How does a binder grip a surface that mixes exposed aromatic rings with positive charges? Rings favor burial, whereas charges are costly to take out of water unless they find partners. This site, on a cytoplasmic protein from Rathayibacter, presents both: a loop rich in phenylalanine and proline, another carrying tyrosine and histidine, and several lysines.

The target sequence, possibly one domain of the protein: MDPDALEQLLTDLPGAEPGFPFGPGTRVWKVGGKVFALESELRGRACISVKALPENVVHLVAGVDGVDPGYHLNKTHWVTVDLARVDPGLAGELVQESHAIIVAKLPRRLRLSLDGTSSGSLSEDD

The starting binder, a nanobody: EVQLLESGGGEVQPGGSLRLSCAASGFTVSNQIMSWYRQAPGKQREWVSTIFTEGETKYAESVKGRFTISRDNAKNTLYLQMSSLRAEDTAVYYCAALVEVPDPRNGDDYLLEIYWGQGTLVTVKP

Numbering runs sequentially along each chain and follows no antibody scheme. All structures and binding outcomes here are computed, not measured. Each mutant is built on and compared with the incumbent, the best design so far.

## Mutant 1: E54R + L98Y

What happens if the binder reverses a charge in CDR2 and gains an aromatic ring in CDR3?

Prediction: The modelled interface deteriorates. Binder E54 only grazes target Y71 and H72; arginine rests against Y71 but comes near target R43, a possible repulsion. Tyrosine at 98 extends leucine's contact with target F22 to P21 and V35, while binder I114 loses P21, which suggests crowding. Either substitution could be responsible.

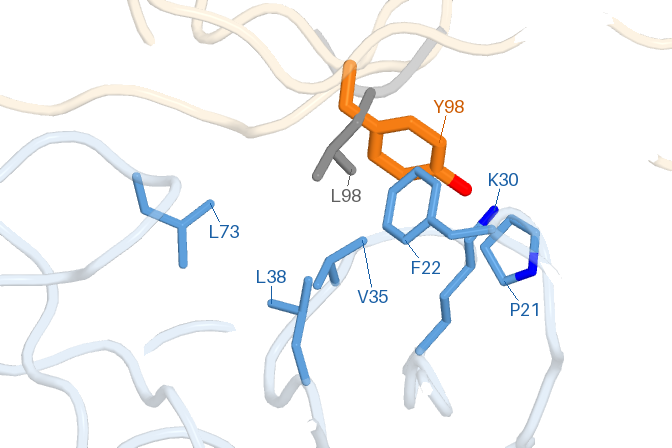
L98Y, with the old side chain gray, the new one orange, and target residues including P21, F22 and V35 blue. The close-ups each come from a single predicted structure, whose polar contacts are dashed; only those that persist from model to model count as bonds in the text.

## Mutant 2: S35N

How does a somewhat larger polar side chain fare in CDR1?

Prediction: S35N comes out behind. Serine lies at the edge of contact with target P21 and F22, and asparagine presses against F22. An amide beside a ring may give up water without finding a hydrogen bond in return.

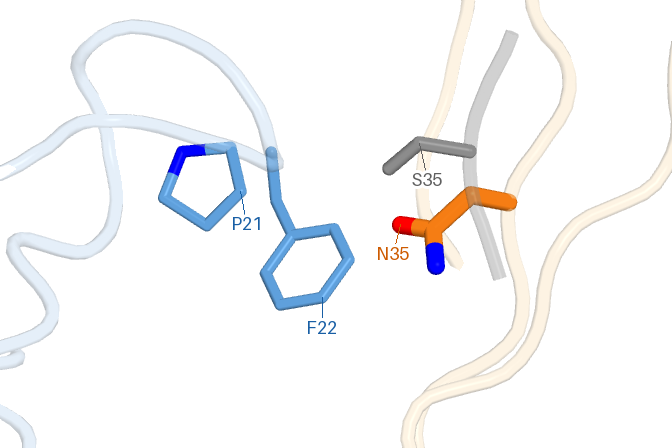
S35N beside target P21 and F22.

## Mutant 3: L98R + D109G

Suppose CDR3 trades a leucine for arginine and an aspartate for glycine. What follows?

Prediction: The pair is expected to impair binding severely. In the incumbent, binder L98 lies against target F22, while D109 forms salt bridges with target K51 and K105 and a hydrogen bond with H77. The mutant cannot be placed reliably, so its contacts are unknown. Burying a charge and deleting the lysines' partner are both plausible causes.

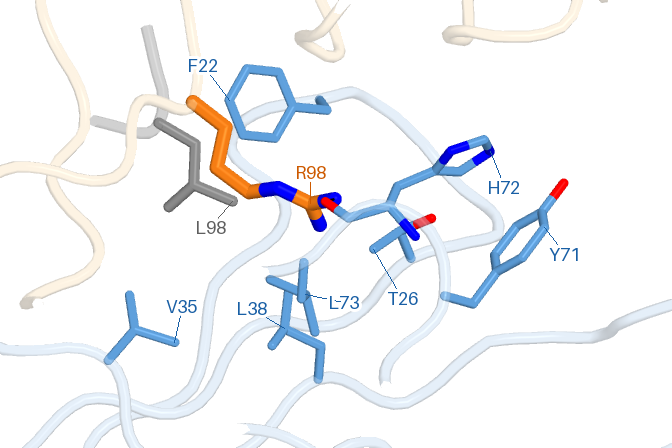
L98R with target residues including F22, V35 and L38.

## Mutant 4: E54Y

Does it matter whether binder position 54 is acidic or aromatic?

Prediction: The modelled interface is about as good as before. Tyrosine settles against target Y71, which glutamate only skims, but the contact brings no evident advantage. Glutamate stays.

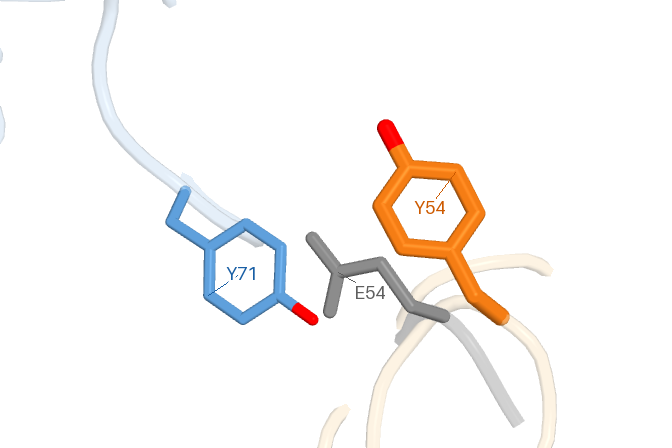
E54Y beside target Y71, with the old binder overlaid on the new pose.

## Mutant 5: Y110L

What if a CDR3 tyrosine gives up its ring for a leucine side chain?

Prediction: Y110L draws level and is not kept. Both residues hydrogen-bond to target K51 through their backbone, which may explain the tolerance. Leucine also touches target N74 and H77, without apparent benefit.

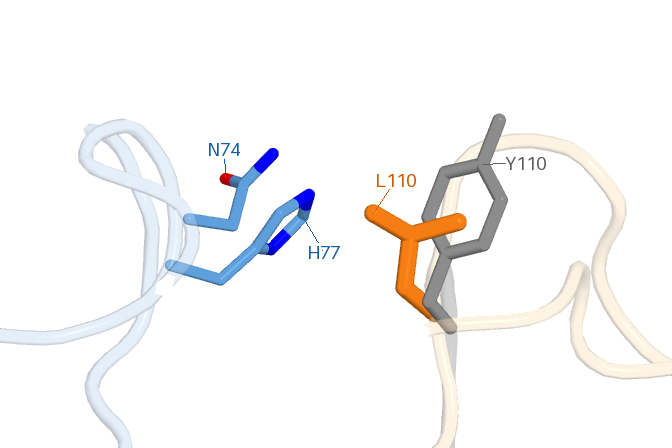
Y110L beside target N74 and H77.

## Mutant 6: E54M + L98F

How do positions 54 and 98 respond to large, nonpolar replacements?

Prediction: This mutant comes out behind. Methionine, like glutamate, scarcely reaches target Y71 and H72. Phenylalanine keeps target F22 and adds V28, V35 and L38, so more contact need not mean a better fit. Both mutants with a ring at 98 lose, hinting at limited room, though neither isolates that substitution.

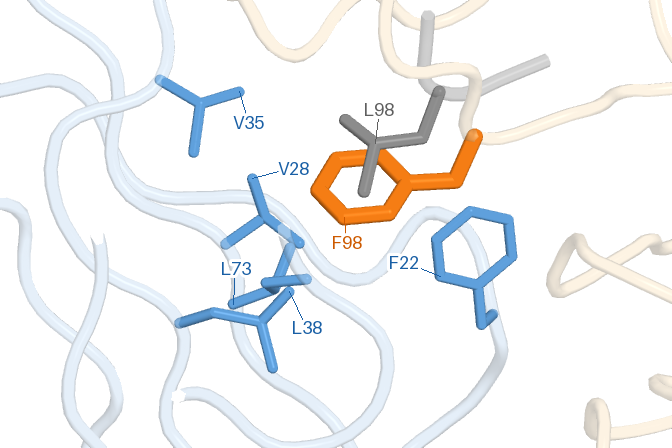
L98F among target F22, V28, V35, L38 and L73.

## Mutant 7: R105M

What comes of replacing a CDR3 arginine with uncharged methionine?

Prediction: Computed binding hardly changes. Binder R105 hydrogen-bonds to the backbone of target K105 and L106, but sits near the like charge of target R111. Methionine makes no lasting contact, and elsewhere binder S35 meets target F22. Lost bonds and relieved repulsion may cancel. The starting design remains the incumbent.

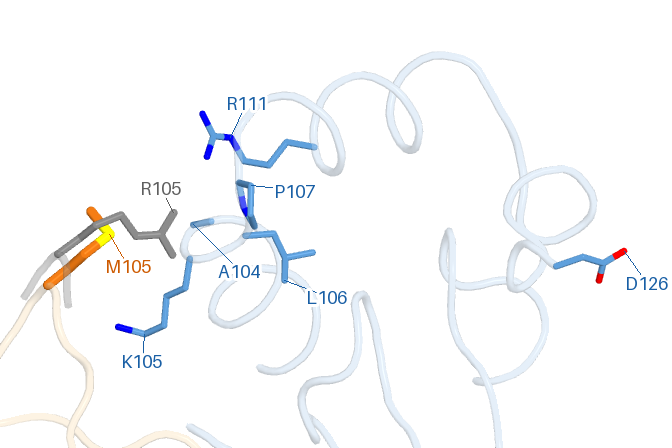
R105M near target residues including K105, L106 and R111.

## Mutant 8: T53S + N106D

Remove a methyl group from CDR2 and add a negative charge to CDR3: which way does the design move?

Prediction: The modelled interface improves, and this mutant becomes the incumbent. Serine keeps threonine's hydrogen bond to target H72 and also nestles against that residue. Binder N106 has no stable partner, whereas aspartate forms a salt bridge with target K105. The charge pairing is an attractive explanation, but the substitutions arrive together and cannot be credited separately.

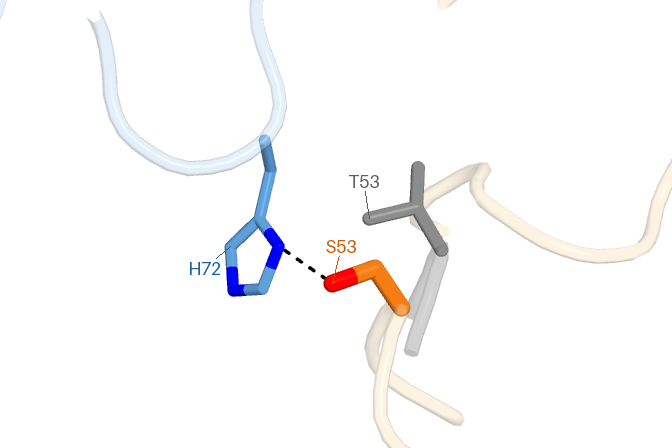
T53S beside target H72.

## Mutant 9: D109E

Is one acid as good as another at binder position 109?

Prediction: D109E is expected to impair binding. Aspartate pairs with target K51 and K105 and hydrogen-bonds to H77. Glutamate keeps the K51 bridge, but loses H77 and merely touches K105; binder D103 also loses its bridge to K105. The extra methylene seems to upset a network that depends on reach as well as charge.

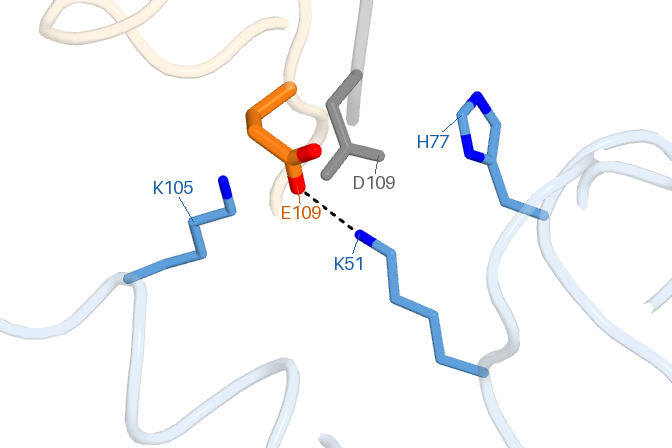
D109E with target K51, H77 and K105.

## Mutant 10: D108S

And if the neighboring aspartate becomes serine?

Prediction: The mutant ties with the incumbent and is set aside. Binder D108 hydrogen-bonds to target H77 through its backbone, while serine only brushes H77. This aspartate makes no salt bridge to the target, which may be why its charge is dispensable.

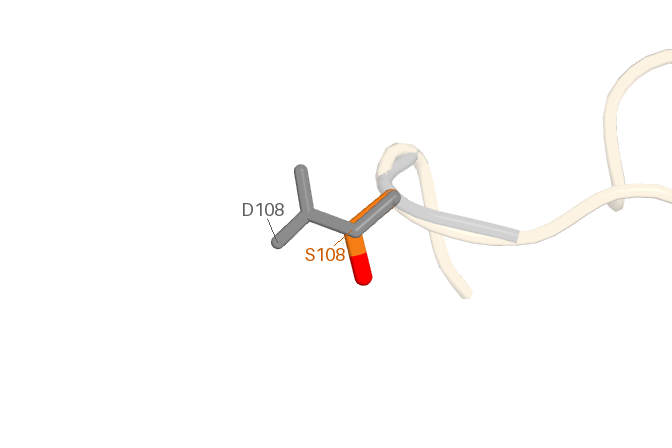
D108S, with no target residue near enough to draw.

## Mutant 11: R105D

What does a full charge reversal do at binder position 105?

Prediction: Modelled binding stays about the same, so arginine remains. Its hydrogen bond to the backbone of target K105 disappears, aspartate finds no steady partner, and binder D109 stops packing against that lysine. Extra negative charge apparently earns little unless it reaches a partner.

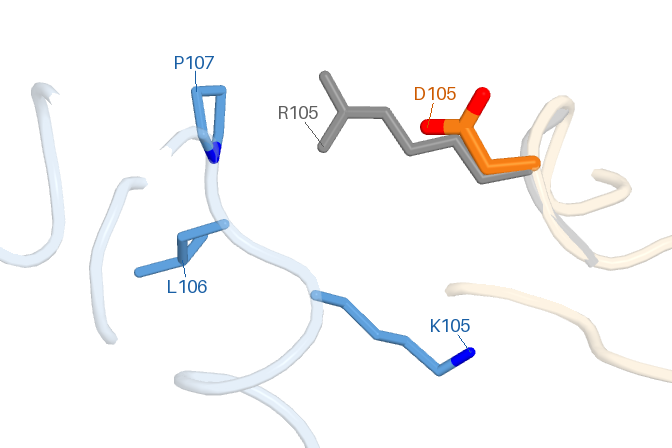
R105D near target K105, L106 and P107.

## Mutant 12: I33M

How does a flexible, unbranched side chain compare with a branched one in CDR1?

Prediction: I33M comes out ahead and is carried forward. Methionine touches the same target residues as isoleucine, F22 and H72. Elsewhere, binder L111 gains contact with target K105 and binder W116 with target P21, while binder E100 and R105 lose hydrogen bonds to target W78 and K105, respectively. Flexibility may let the surfaces settle together, although the contacts alone do not explain the gain.

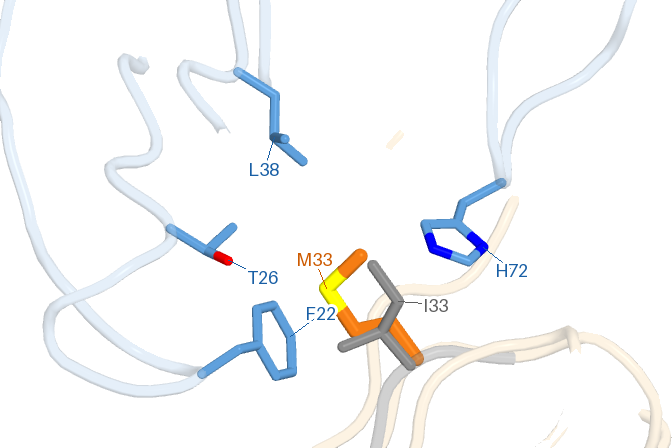
I33M among target F22, T26, L38 and H72.

## Mutant 13: E54N + Y110L

What happens when an amide at 54 accompanies leucine at 110?

Prediction: The modelled interface deteriorates. In this incumbent, binder E54 rests on target Y71 and hydrogen-bonds to H72. Asparagine bonds to Y71 instead and only touches H72, which binder M33 and F52 both lose. Leucine keeps the backbone bond to target K51 and adds contact with N74, but binder D106 loses its salt bridge. New hydrogen bonds from binder E100 and R105 to the target backbone evidently do not compensate.

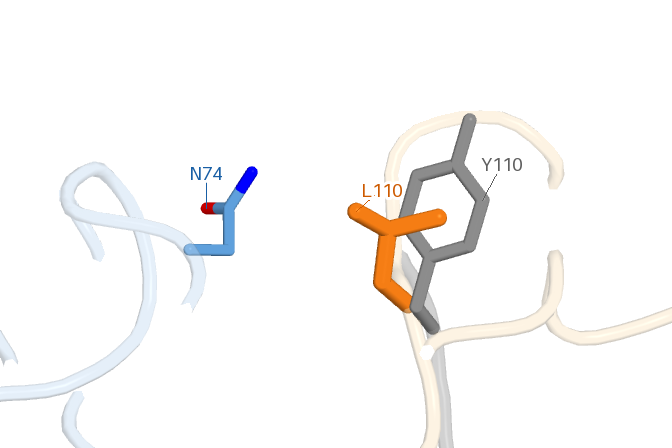
Y110L beside target N74.

## Mutant 14: M34L + E54N

How does the same asparagine fare alongside a conservative CDR1 substitution?

Prediction: The pair falls behind the incumbent. Binder residue 34 hardly reaches target F22 as either methionine or leucine. Asparagine again hydrogen-bonds to target Y71 in place of H72, and binder F52 again loses H72. The repetition points toward E54N disturbing this patch, though it is never tested alone.

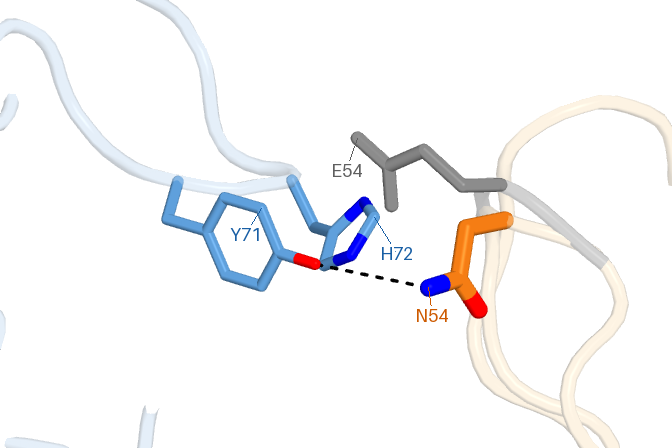
E54N beside target Y71 and H72.

## Mutant 15: M34L + Y110L

What if the two leucine substitutions are combined, with E54 left in place?

Prediction: Together they are expected to impair binding. Binder L34 stays marginal to target F22, and L110 keeps the backbone bond to target K51 while touching N74. Elsewhere, binder D109, I114 and W116 lose packing with target H77, V28 and P21, respectively, while binder M33, E100 and R105 gain contacts. Y110L alone is neutral in the starting design, so the cost may depend on the combination or the newer background.

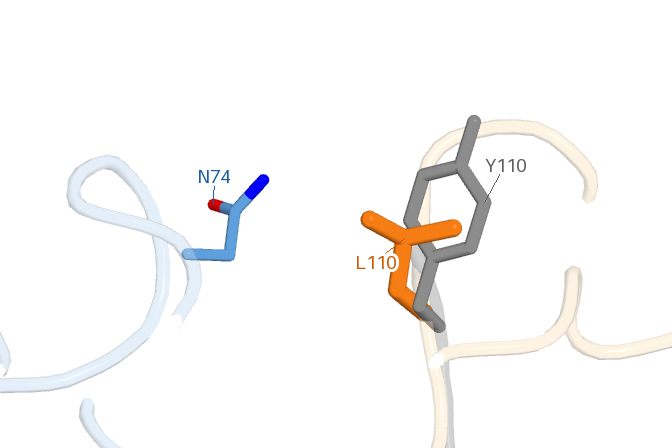
Y110L next to target N74.

## Mutant 16: M34L + I114V

What results from pairing M34L with a smaller hydrophobic residue in CDR3?

Prediction: The modelled interface holds steady, and the incumbent stays. Binder residue 34 remains peripheral. Valine keeps target P21 and F22 but gives up isoleucine's contacts with V28 and V35, while binder Y37 gains packing with target F20. The contacts valine retains may be the ones that matter most here.

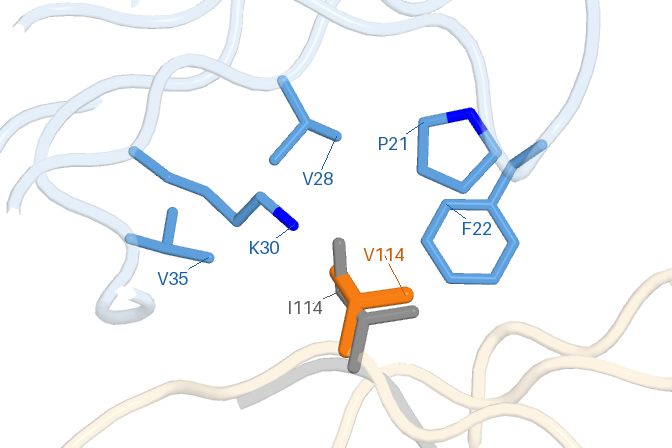
I114V among target P21, F22, V28, K30 and V35.

## Mutant 17: E100D

Does shortening the acid at CDR3 position 100 make a difference?

Prediction: E100D comes out even and is not adopted. Aspartate preserves the hydrogen bond to target N74, though not glutamate's packing against it. Target H72 loses contact with binder M33 and F52 but gains packing from E54. The preserved bond may be enough at this position.

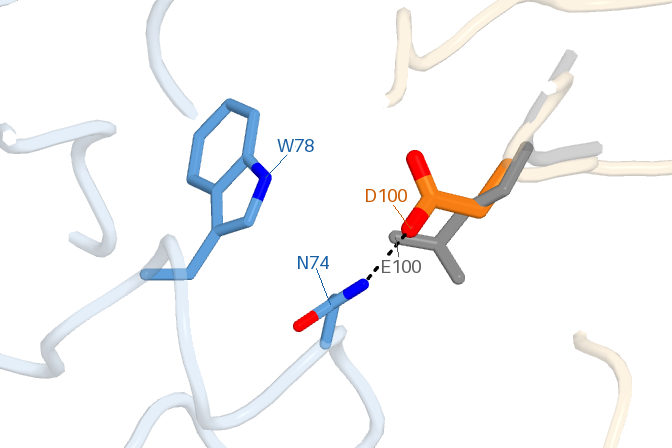
E100D near target N74 and W78.

## What this target wants

The best design overall is mutant 12, which carries I33M + T53S + N106D and comes out far ahead of the start in the prediction.

Its sequence: EVQLLESGGGEVQPGGSLRLSCAASGFTVSNQMMSWYRQAPGKQREWVSTIFSEGETKYAESVKGRFTISRDNAKNTLYLQMSSLRAEDTAVYYCAALVEVPDPRDGDDYLLEIYWGQGTLVTVKP

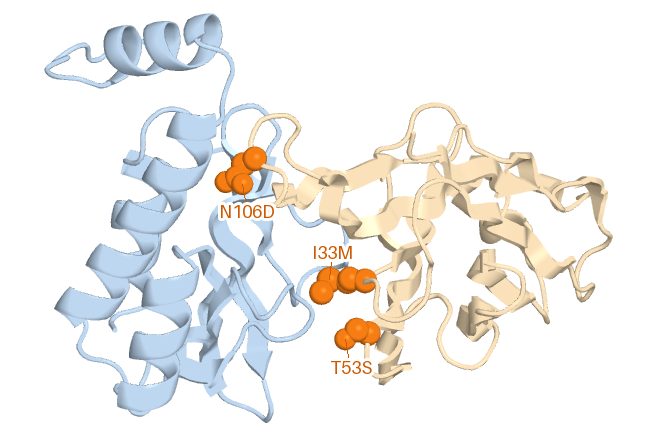
The final complex, with the target pale blue, the binder pale orange, and side chains that differ from the start as orange spheres.

The predictions favor a hydrophobic cradle around target P21 and F22, built from binder M33, Y37, W47, L98, I114 and W116, with small polar S35 and T50 bonding to the loop's backbone. Methionine is preferred to isoleucine at 33, and serine to asparagine at 35. Every mutant with a ring or a charge at 98 loses, though each carries another substitution.

Around target H72, the favored design places an aromatic F52 and hydrogen-bonding S53 and E54. Binder L112 adds a backbone bond and hydrophobic contact with target V35, and binder E113 pairs with target K34; neither position is varied.

Facing target K51 and K105, the models favor well-placed aspartates at binder 103, 106 and 109, where even glutamate at 109 falls short. Binder positions 105 and 108 are more forgiving. The predictions argue against crowding the cradle, loosening the lysine network, or assuming that a substitution tolerated alone stays harmless in a new setting.